# A nanobody interface with the UPF0102 protein AB57_1130

The target is AB57_1130 from Acinetobacter baumannii: MLVAQQLGQWAEQTALKLLKEQNYEWVASNYHSRRGEVDLIVKRGNELIFVEVKARGQGNYGQACEMVTLSKQKKIIKTAMRFLQRYPSYQDFYCRFDVICFDFPQKIAKTVQQDFSKFHYDLQWIENAFTLD

The starting binder is a nanobody: QVQLVESGGGLVQAGGSLRLSCAASGATLIFSFPTWFRQAPGKEREFVAAVYLAIGPDTYLPSVKGRFTISRDNAKNTVYLQMSSLKPEDTAVYYCGGLMMRINGSGMNRAYWGQGTQVTVSS

Here is the predicted structure of the unmutated complex.
């Protein structure tokens, strides 16, 4: 398993834990459509949150907390619409699109660390990340 | 009260054309992501077409690409699906839907769906 894949799996698990600490309930992980994928779907009350999870280490400069590209936003929104049409019980929910990102300032690619929680990282949770018209 | 109303369905011969319309009533709402779905008898709903507000090219179900065109008229708050070269397998109830922004800057959206319009393509 590649280090990047291990980091992505850790980030999704950690993001879900953070969401649960804020009283969100898990609905789905890695929900796929032909057009894209949503990393996490969670709910709280009558709110339904579609979450993109990002994690990046130093050495491959992609800013982890950069805005999700317009292309990726389209795919996520399209997948969310398919979710809502397939599961009509959520039709009365208010929904939003969030990004949770983890930015590791140190290099990770040299050594596979099984417990990424021991690394220093910056965490950002950007609510309503897709509010651009 | 927000309501989506589809129109333009009907019976058409194979190879024919129809234009579906989806009008949003409730005056103050703007579609963020207009979408068409369809549901054939005994099948699950499937995505047909979507257009993004002011962003990029439209997206189509591969089996309708080149035959169907989605468009919108923001002044009328209406979305269209122009269907041509219709085939019997296009027979379905066609639904429009979209994400509507209620309060700009709040970030909350709500999905709305129409009641559907029947399209029947005879061989």
């Amino acid at each position: 398993m590649l280090v990047a894949q291990q980091l992505g799996q850790w980030a999704e698990q950690t993001a879900l834990k953070l969401l649960k600490e804020q009283n969100y309930e898990w609905v789905a992980s890695n929900y796929h459509s032909r057009r894209g994928e949503v990393d996490l779907i969670v709910k709280r009350g009558n709110e339904l949150i579609f979450v993109e999870v990002k994690a990046r280490g130093q050495g491959n400069y992609g800013q982890a907390c950069e805005m999700v590209t317009l292309s990726k936003q389209k795919k996520i929104i399209k997948t969310a619409m398919r979710f809502l049409q397939r599961y009509p019980s959520y039709q009365d929910f208010y929904c939003r699109f969030d990004v949770i990102c983890f930015d590791f300032p140190q290099k990770i690619a040299k050594t596979v660390q099984q417990d990424f929680s021991k690394f220093h990282y910056d965490l950002q949770w950007i609510e309503n990340a897709f509010t651009l018209d | 009260q927000v309501q989506l109303v589809e129109s333009g369905g009907g019976l058409v011969q194979a190879g024919g054309s129809l234009r579906l319309s989806c009008a949003a009533s409730g005056a103050t709402l703007i579609f963020s992501f207009p979408t068409w779905f369809r549901q054939a008898p005994g099948k699950e709903r499937e995505f047909v077409a979507a257009v993004y507000l002011a962003i990029g090219p439209d997206t189509y179900l591969p089996s309708v690409k080149g035959r169907f065109t989605i468009s919108r008229d923001n002044a009328k708050n209406t979305v269209y699906l122009q269907m041509s070269s219709l085939k019997p397998e296009d027979t379905a109830v066609y639904y429009c839907g979209g994400l509507m922004m209620r309060i700009n800057g709040s970030g909350m959206n709500r999905a709305y769906w129409g009641q559907g319009t029947q399209v029947t393509v005879s061989s």

The site combines a helical face, including target Lys74, Lys78 and Met81, with a loop and strand running from Gln91 to Phe97, and the nearby Leu132 and Asp133. Numbering is sequential along each chain and follows no antibody scheme. All structures and outcomes here come from computation, not experiment.

## CDR3 and the target strand

With tyrosine in place of Met101 and asparagine in place of Met108, the first variant ranks worse than the start. Originally, Met101 lies against target Asp133, and Met108 against target Glu47 and Tyr94 to Arg96. The variant cannot be placed reliably, and the two effects cannot be separated.

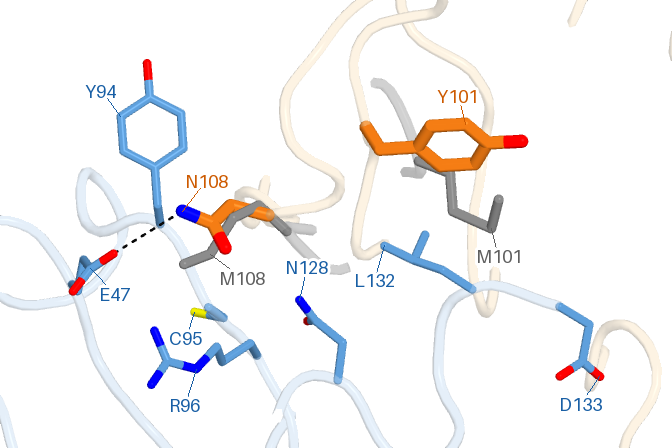
Binder Tyr101 and Asn108 near target Tyr94, Arg96 and Asp133, with old side chains gray, new ones orange and target residues blue. Only one of the repeated predictions is pictured each time, with dashes for its possible hydrogen bonds; the description keeps to bonds found in a majority of the models.

Valine in place of Leu99 is predicted to weaken binding. The leucine touches target Met81 and Phe97. Valine may be too short to bridge helix and strand, although no dependable structure confirms this.

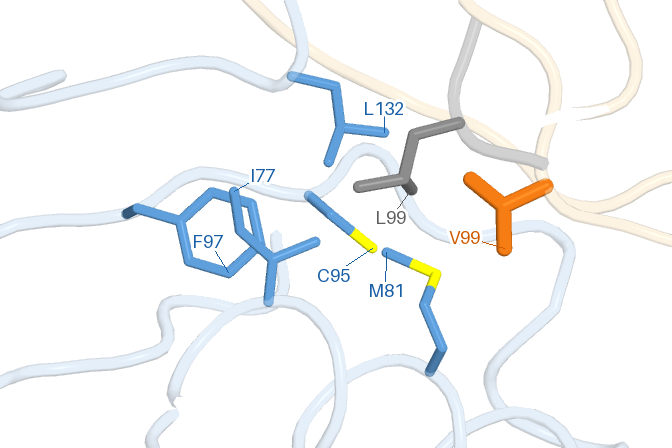
Valine in place of Leu99, with target Met81, Phe97 and Leu132.

## Around the helical face

A variant with tyrosine in place of Phe33, lysine in place of Pro57 and tryptophan in place of Gly107 comes out behind in the prediction. Phe33 rests on target Ile77, Lys78 and Met81, while the other two positions only graze the target. The new arrangement is uncertain, leaving the cause open.

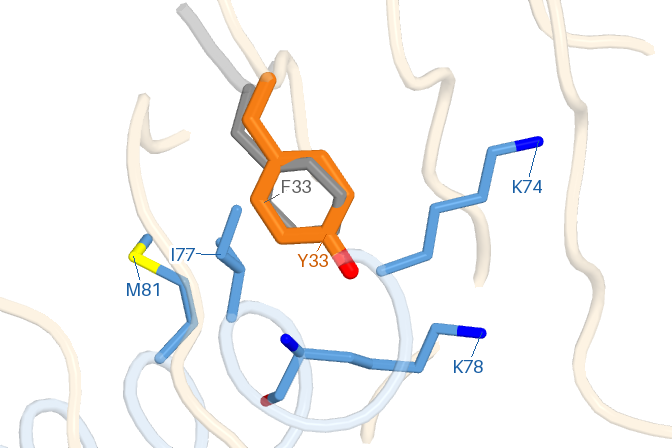
Tyrosine in place of Phe33, overlaid on the earlier pose beside target Ile77, Lys78 and Met81.

Glutamine in place of Leu53 gives a predicted loss. The leucine has no persistent target contact and the variant has no reliable placement, so contacts do not explain this result.

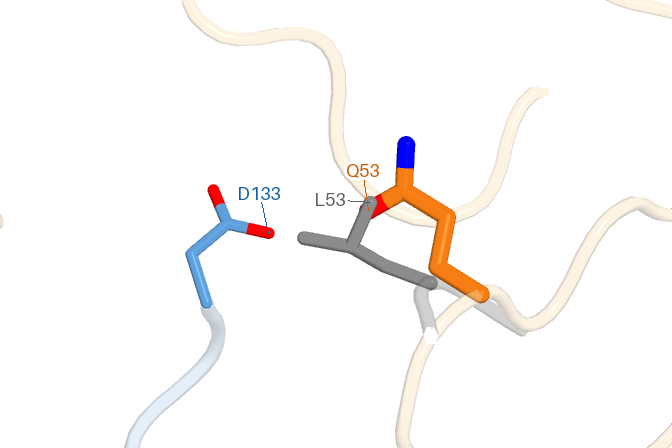
Glutamine in place of Leu53, with target Asp133.

Predicted binding is weaker with tyrosine in place of both Ile55 and Arg110. Ile55 meets target Leu70 and Lys74, and Arg110 forms a salt bridge with target Asp92. Tyrosine cannot supply that positive charge, a plausible cost, but the variant's geometry is unresolved.

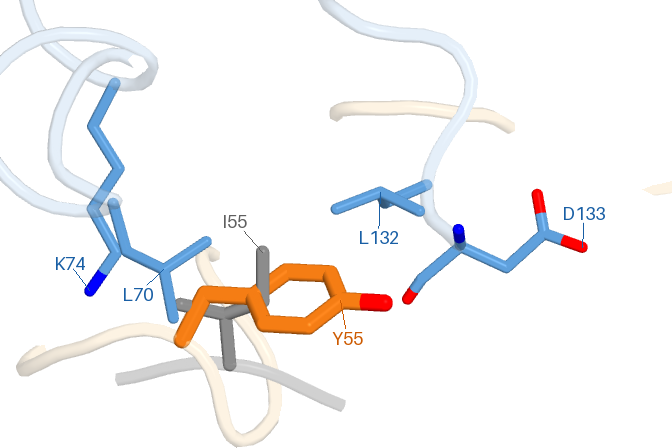
Tyrosine in place of Ile55, overlaid on the earlier pose beside target Leu70 and Lys74.

## Between strand and helix

With alanine in place of Gly56 and phenylalanine in place of Asn109, the design ranks far better. Asn109 makes a backbone hydrogen bond with target Cys95. Phe109 keeps it and also settles against target Phe50, Cys95, Phe97 and Leu132, whereas Ala56 only brushes target Lys78. Covering this hydrophobic patch with an aromatic ring is the likelier explanation, though the edits are not isolated and the binder shifts position. Both are carried forward.

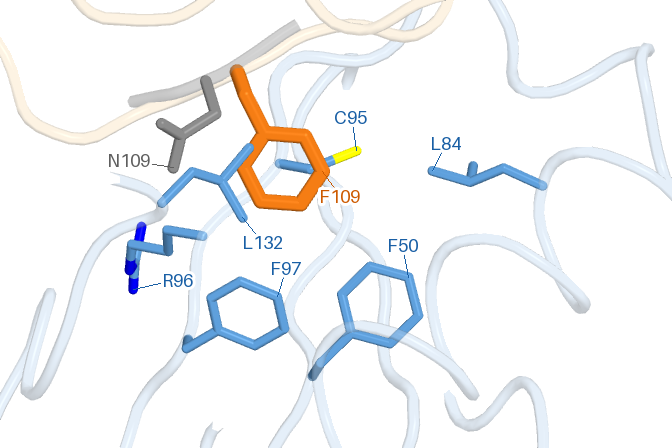
Phenylalanine in place of Asn109, with target Phe50, Cys95, Phe97 and Leu132.

Valine in place of Met101 and glutamine in place of Phe109 bring a large predicted loss against the best design so far. Met101 touches target Leu132 and Asp133, beside the patch that Phe109 covers. Polar glutamine probably suits that patch poorly, and valine has less reach than methionine, but no trustworthy structure distinguishes these explanations.

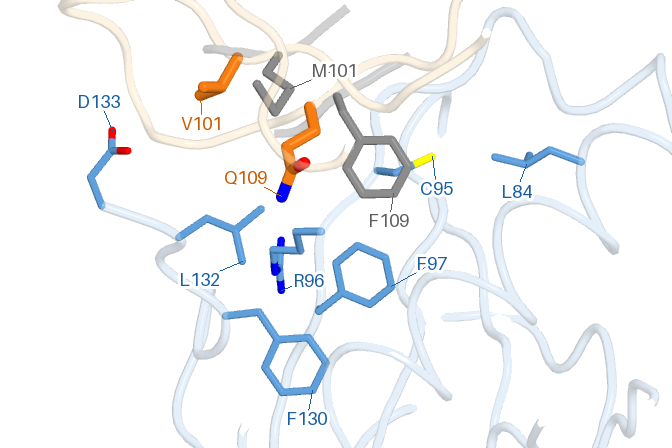
Binder Val101 and Gln109, with target Cys95, Phe97, Leu132 and Asp133.

## CDR1 and CDR2 on the helix

The variant with leucine in place of Thr35 and lysine in place of Tyr52 ranks far worse. Leu35 gains firmer contact with target Met81, but Lys52 loses the tyrosine's packing against target Lys78 and Met81. Trading a broad ring for a positive charge may be unfavorable beside this already basic helix.

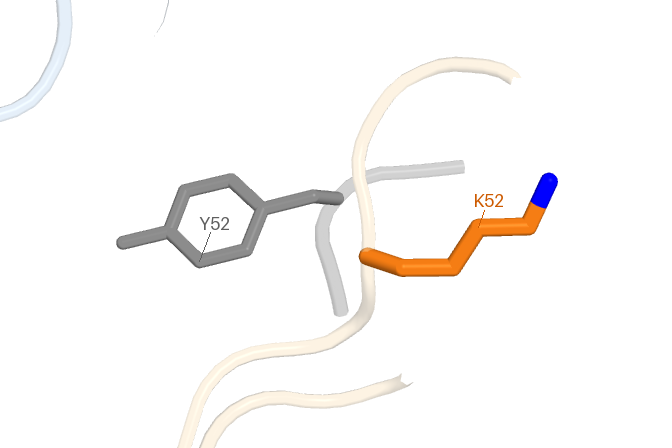
Lysine in place of Tyr52, with the old binder overlaid on the new pose and no target residue near enough to draw.

Methionine in place of Tyr52, with glycine in place of Ile55, is predicted to weaken binding. Met52 still reaches target Lys78 but not Met81, and Gly55 gives up contact with target Lys74 and Ile77. Thinner coverage of the helix could account for the loss.

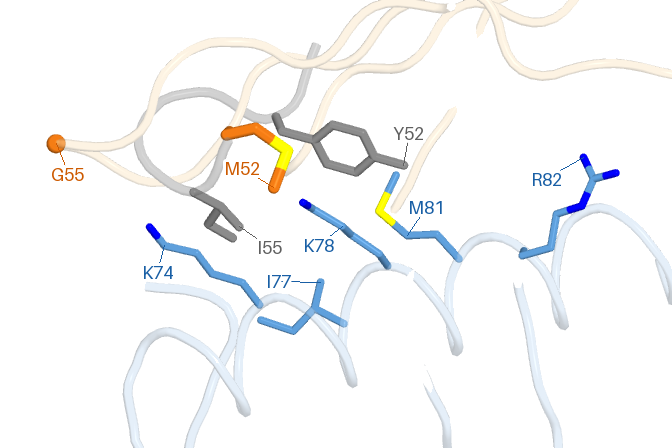
Binder Met52 and Gly55, with target Lys74, Ile77, Lys78 and Met81.

## CDR3 and the target loops

Isoleucine in place of Met101 and threonine in place of Arg102 leave the ranking about unchanged. Ile101 preserves contact with target Leu132 and Asp133. Thr102 picks up target Tyr94 as binder Ile103 loses it, suggesting an even exchange. Neither edit is kept.

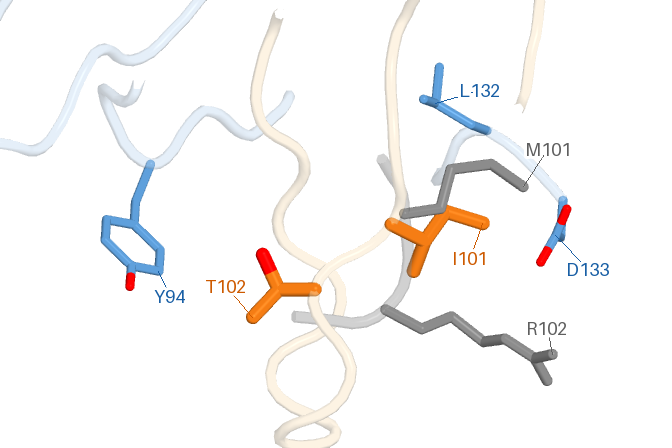
Binder Ile101 and Thr102, with target Tyr94, Leu132 and Asp133.

Lysine in place of Arg110 is predicted to strengthen binding. It retains the salt bridge to target Asp92 and the contact with Tyr94, and adds target Phe93. Its binder neighbors also engage: Ala111 makes a backbone hydrogen bond with target Asp92, and Tyr112 bonds to the same residue. Lysine's smaller charged group may let this stretch fit more closely. The edit joins the best design so far.

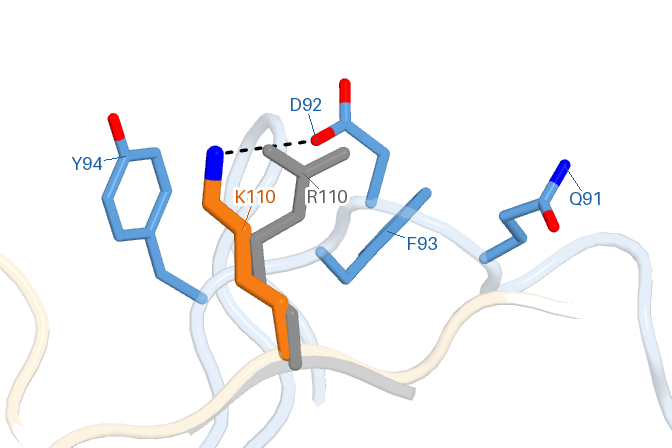
Lysine in place of Arg110, with target Gln91, Asp92, Phe93 and Tyr94.

## Across the helix, strand and loops

Tyrosine in place of each of Phe33, Met101 and Met108 ranks worse. Yet Tyr33 gains a hydrogen bond to the backbone of target Leu132, Tyr101 reaches target Asp133, and Tyr108 bonds to target Glu47 and Arg96. Elsewhere, some packing against target Pro88 and Asp92 disappears. The contacts do not clearly explain the outcome, but they show that added hydrogen bonds need not improve a prediction.

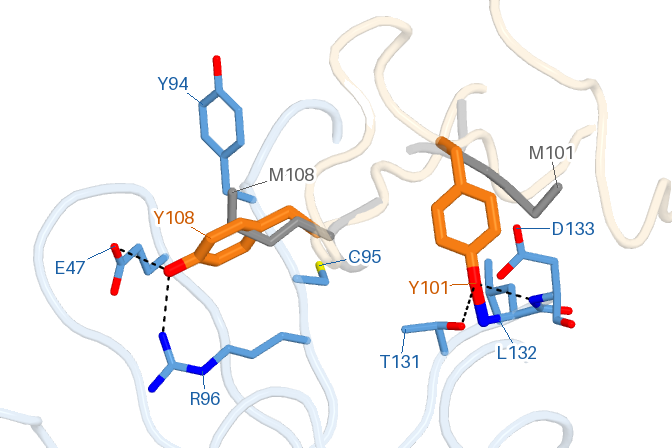
Binder Tyr101 and Tyr108, with target Glu47, Arg96, Leu132 and Asp133.

With aspartate in place of Pro57, lysine in place of Gly105 and tyrosine in place of Met108, predicted binding is stronger. Where proline has no lasting contact, Asp57 forms salt bridges with target Lys74 and Lys78. Tyr108 extends the methionine's contact with target Tyr94 to Cys95 and Arg96, hydrogen bonding to the latter, while position 105 remains unengaged. Because Tyr108 also appears in the preceding variant, charge pairing on the helix is an attractive explanation, though it is not tested alone. All three edits are kept.

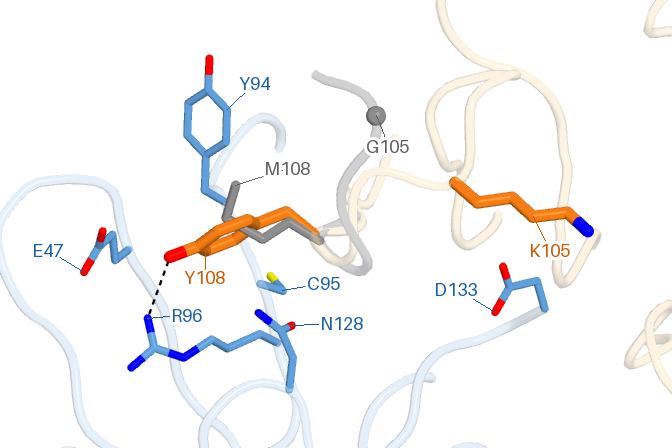
Binder Lys105 and Tyr108, with target Tyr94, Cys95 and Arg96.

A large predicted loss follows from valine in place of Thr59, proline in place of Leu99 and glycine in place of Tyr108. Val59 gains packing against target Lys78, and Pro99 still meets target Met81 and Leu132, but Gly108 surrenders the tyrosine's hold on the target strand. Proline's rigidity and glycine's flexibility may also disturb the shape of CDR3.

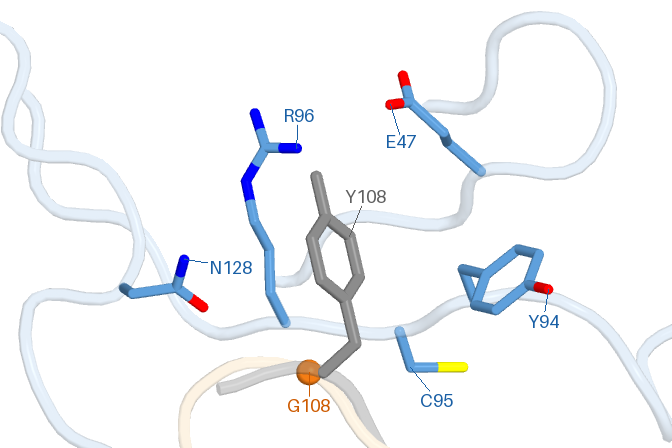
Glycine in place of Tyr108, with target Tyr94, Cys95 and Arg96.

A variant with alanine in place of Met100, tyrosine in place of Met101 and valine in place of Ala111 comes out far behind in the prediction. Position 100 has no stable target contact either way. Position 101 exchanges target Leu132 for Asp133, and Val111 reaches target Met81 but loses the backbone bond to Asp92. Binder Asp57 also loses its bridge to target Lys78, suggesting that the added bulk unsettles the wider fit.

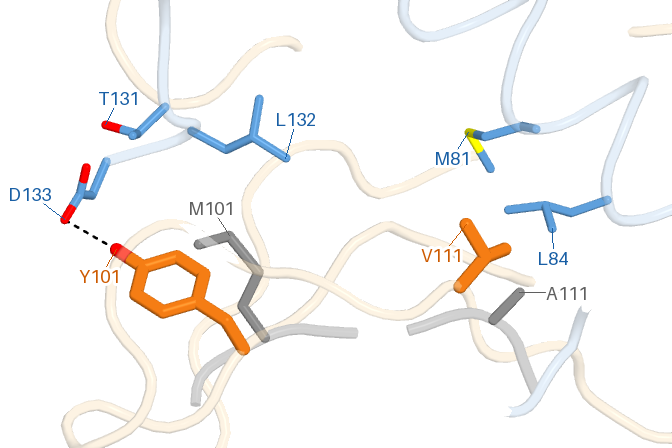
Binder Tyr101 and Val111, with target Met81, Leu84, Leu132 and Asp133.

## The interface as a whole

The best design overall ranks far better than the start and has a confidently predicted interface. It carries Ala56, Asp57, Lys105, Tyr108, Phe109 and Lys110: QVQLVESGGGLVQAGGSLRLSCAASGATLIFSFPTWFRQAPGKEREFVAAVYLAIADDTYLPSVKGRFTISRDNAKNTVYLQMSSLKPEDTAVYYCGGLMMRINKSGYFKAYWGQGTQVTVSS

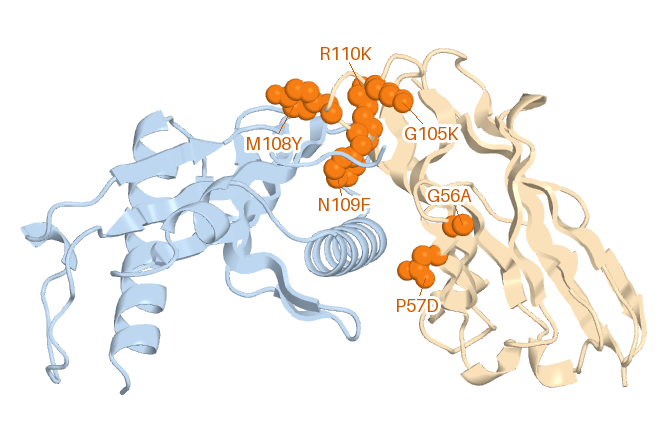
The final complex, with the target pale blue, the binder pale orange and side chains that differ from the start as orange spheres.

The predictions favor a CDR3 that follows the target's loop and strand, with backbone hydrogen bonds to target Asp92 and Cys95. Along this stretch they favor a hydrophobic ring at binder position 109 against target Phe50, Phe97 and Leu132, lysine over arginine at 110, and probably a large side chain at 108 and a small one at 111. Facing the helix, they favor leucine at binder position 99 against target Met81, aromatic or aliphatic packing from binder Phe33, Tyr52 and Ile55, and an acidic residue at 57 opposite target Lys74 and Lys78.

Binder changes to avoid, on the same predictions, include shortening Leu99, placing glutamine at 53 or 109, putting lysine at 52, and stripping the side chain from 55 or 108. Tyrosine at 33 or 101 appears only in variants that rank worse. Only the preferences at 53, 99 and 110 rest on single edits; the others are inferred from combinations.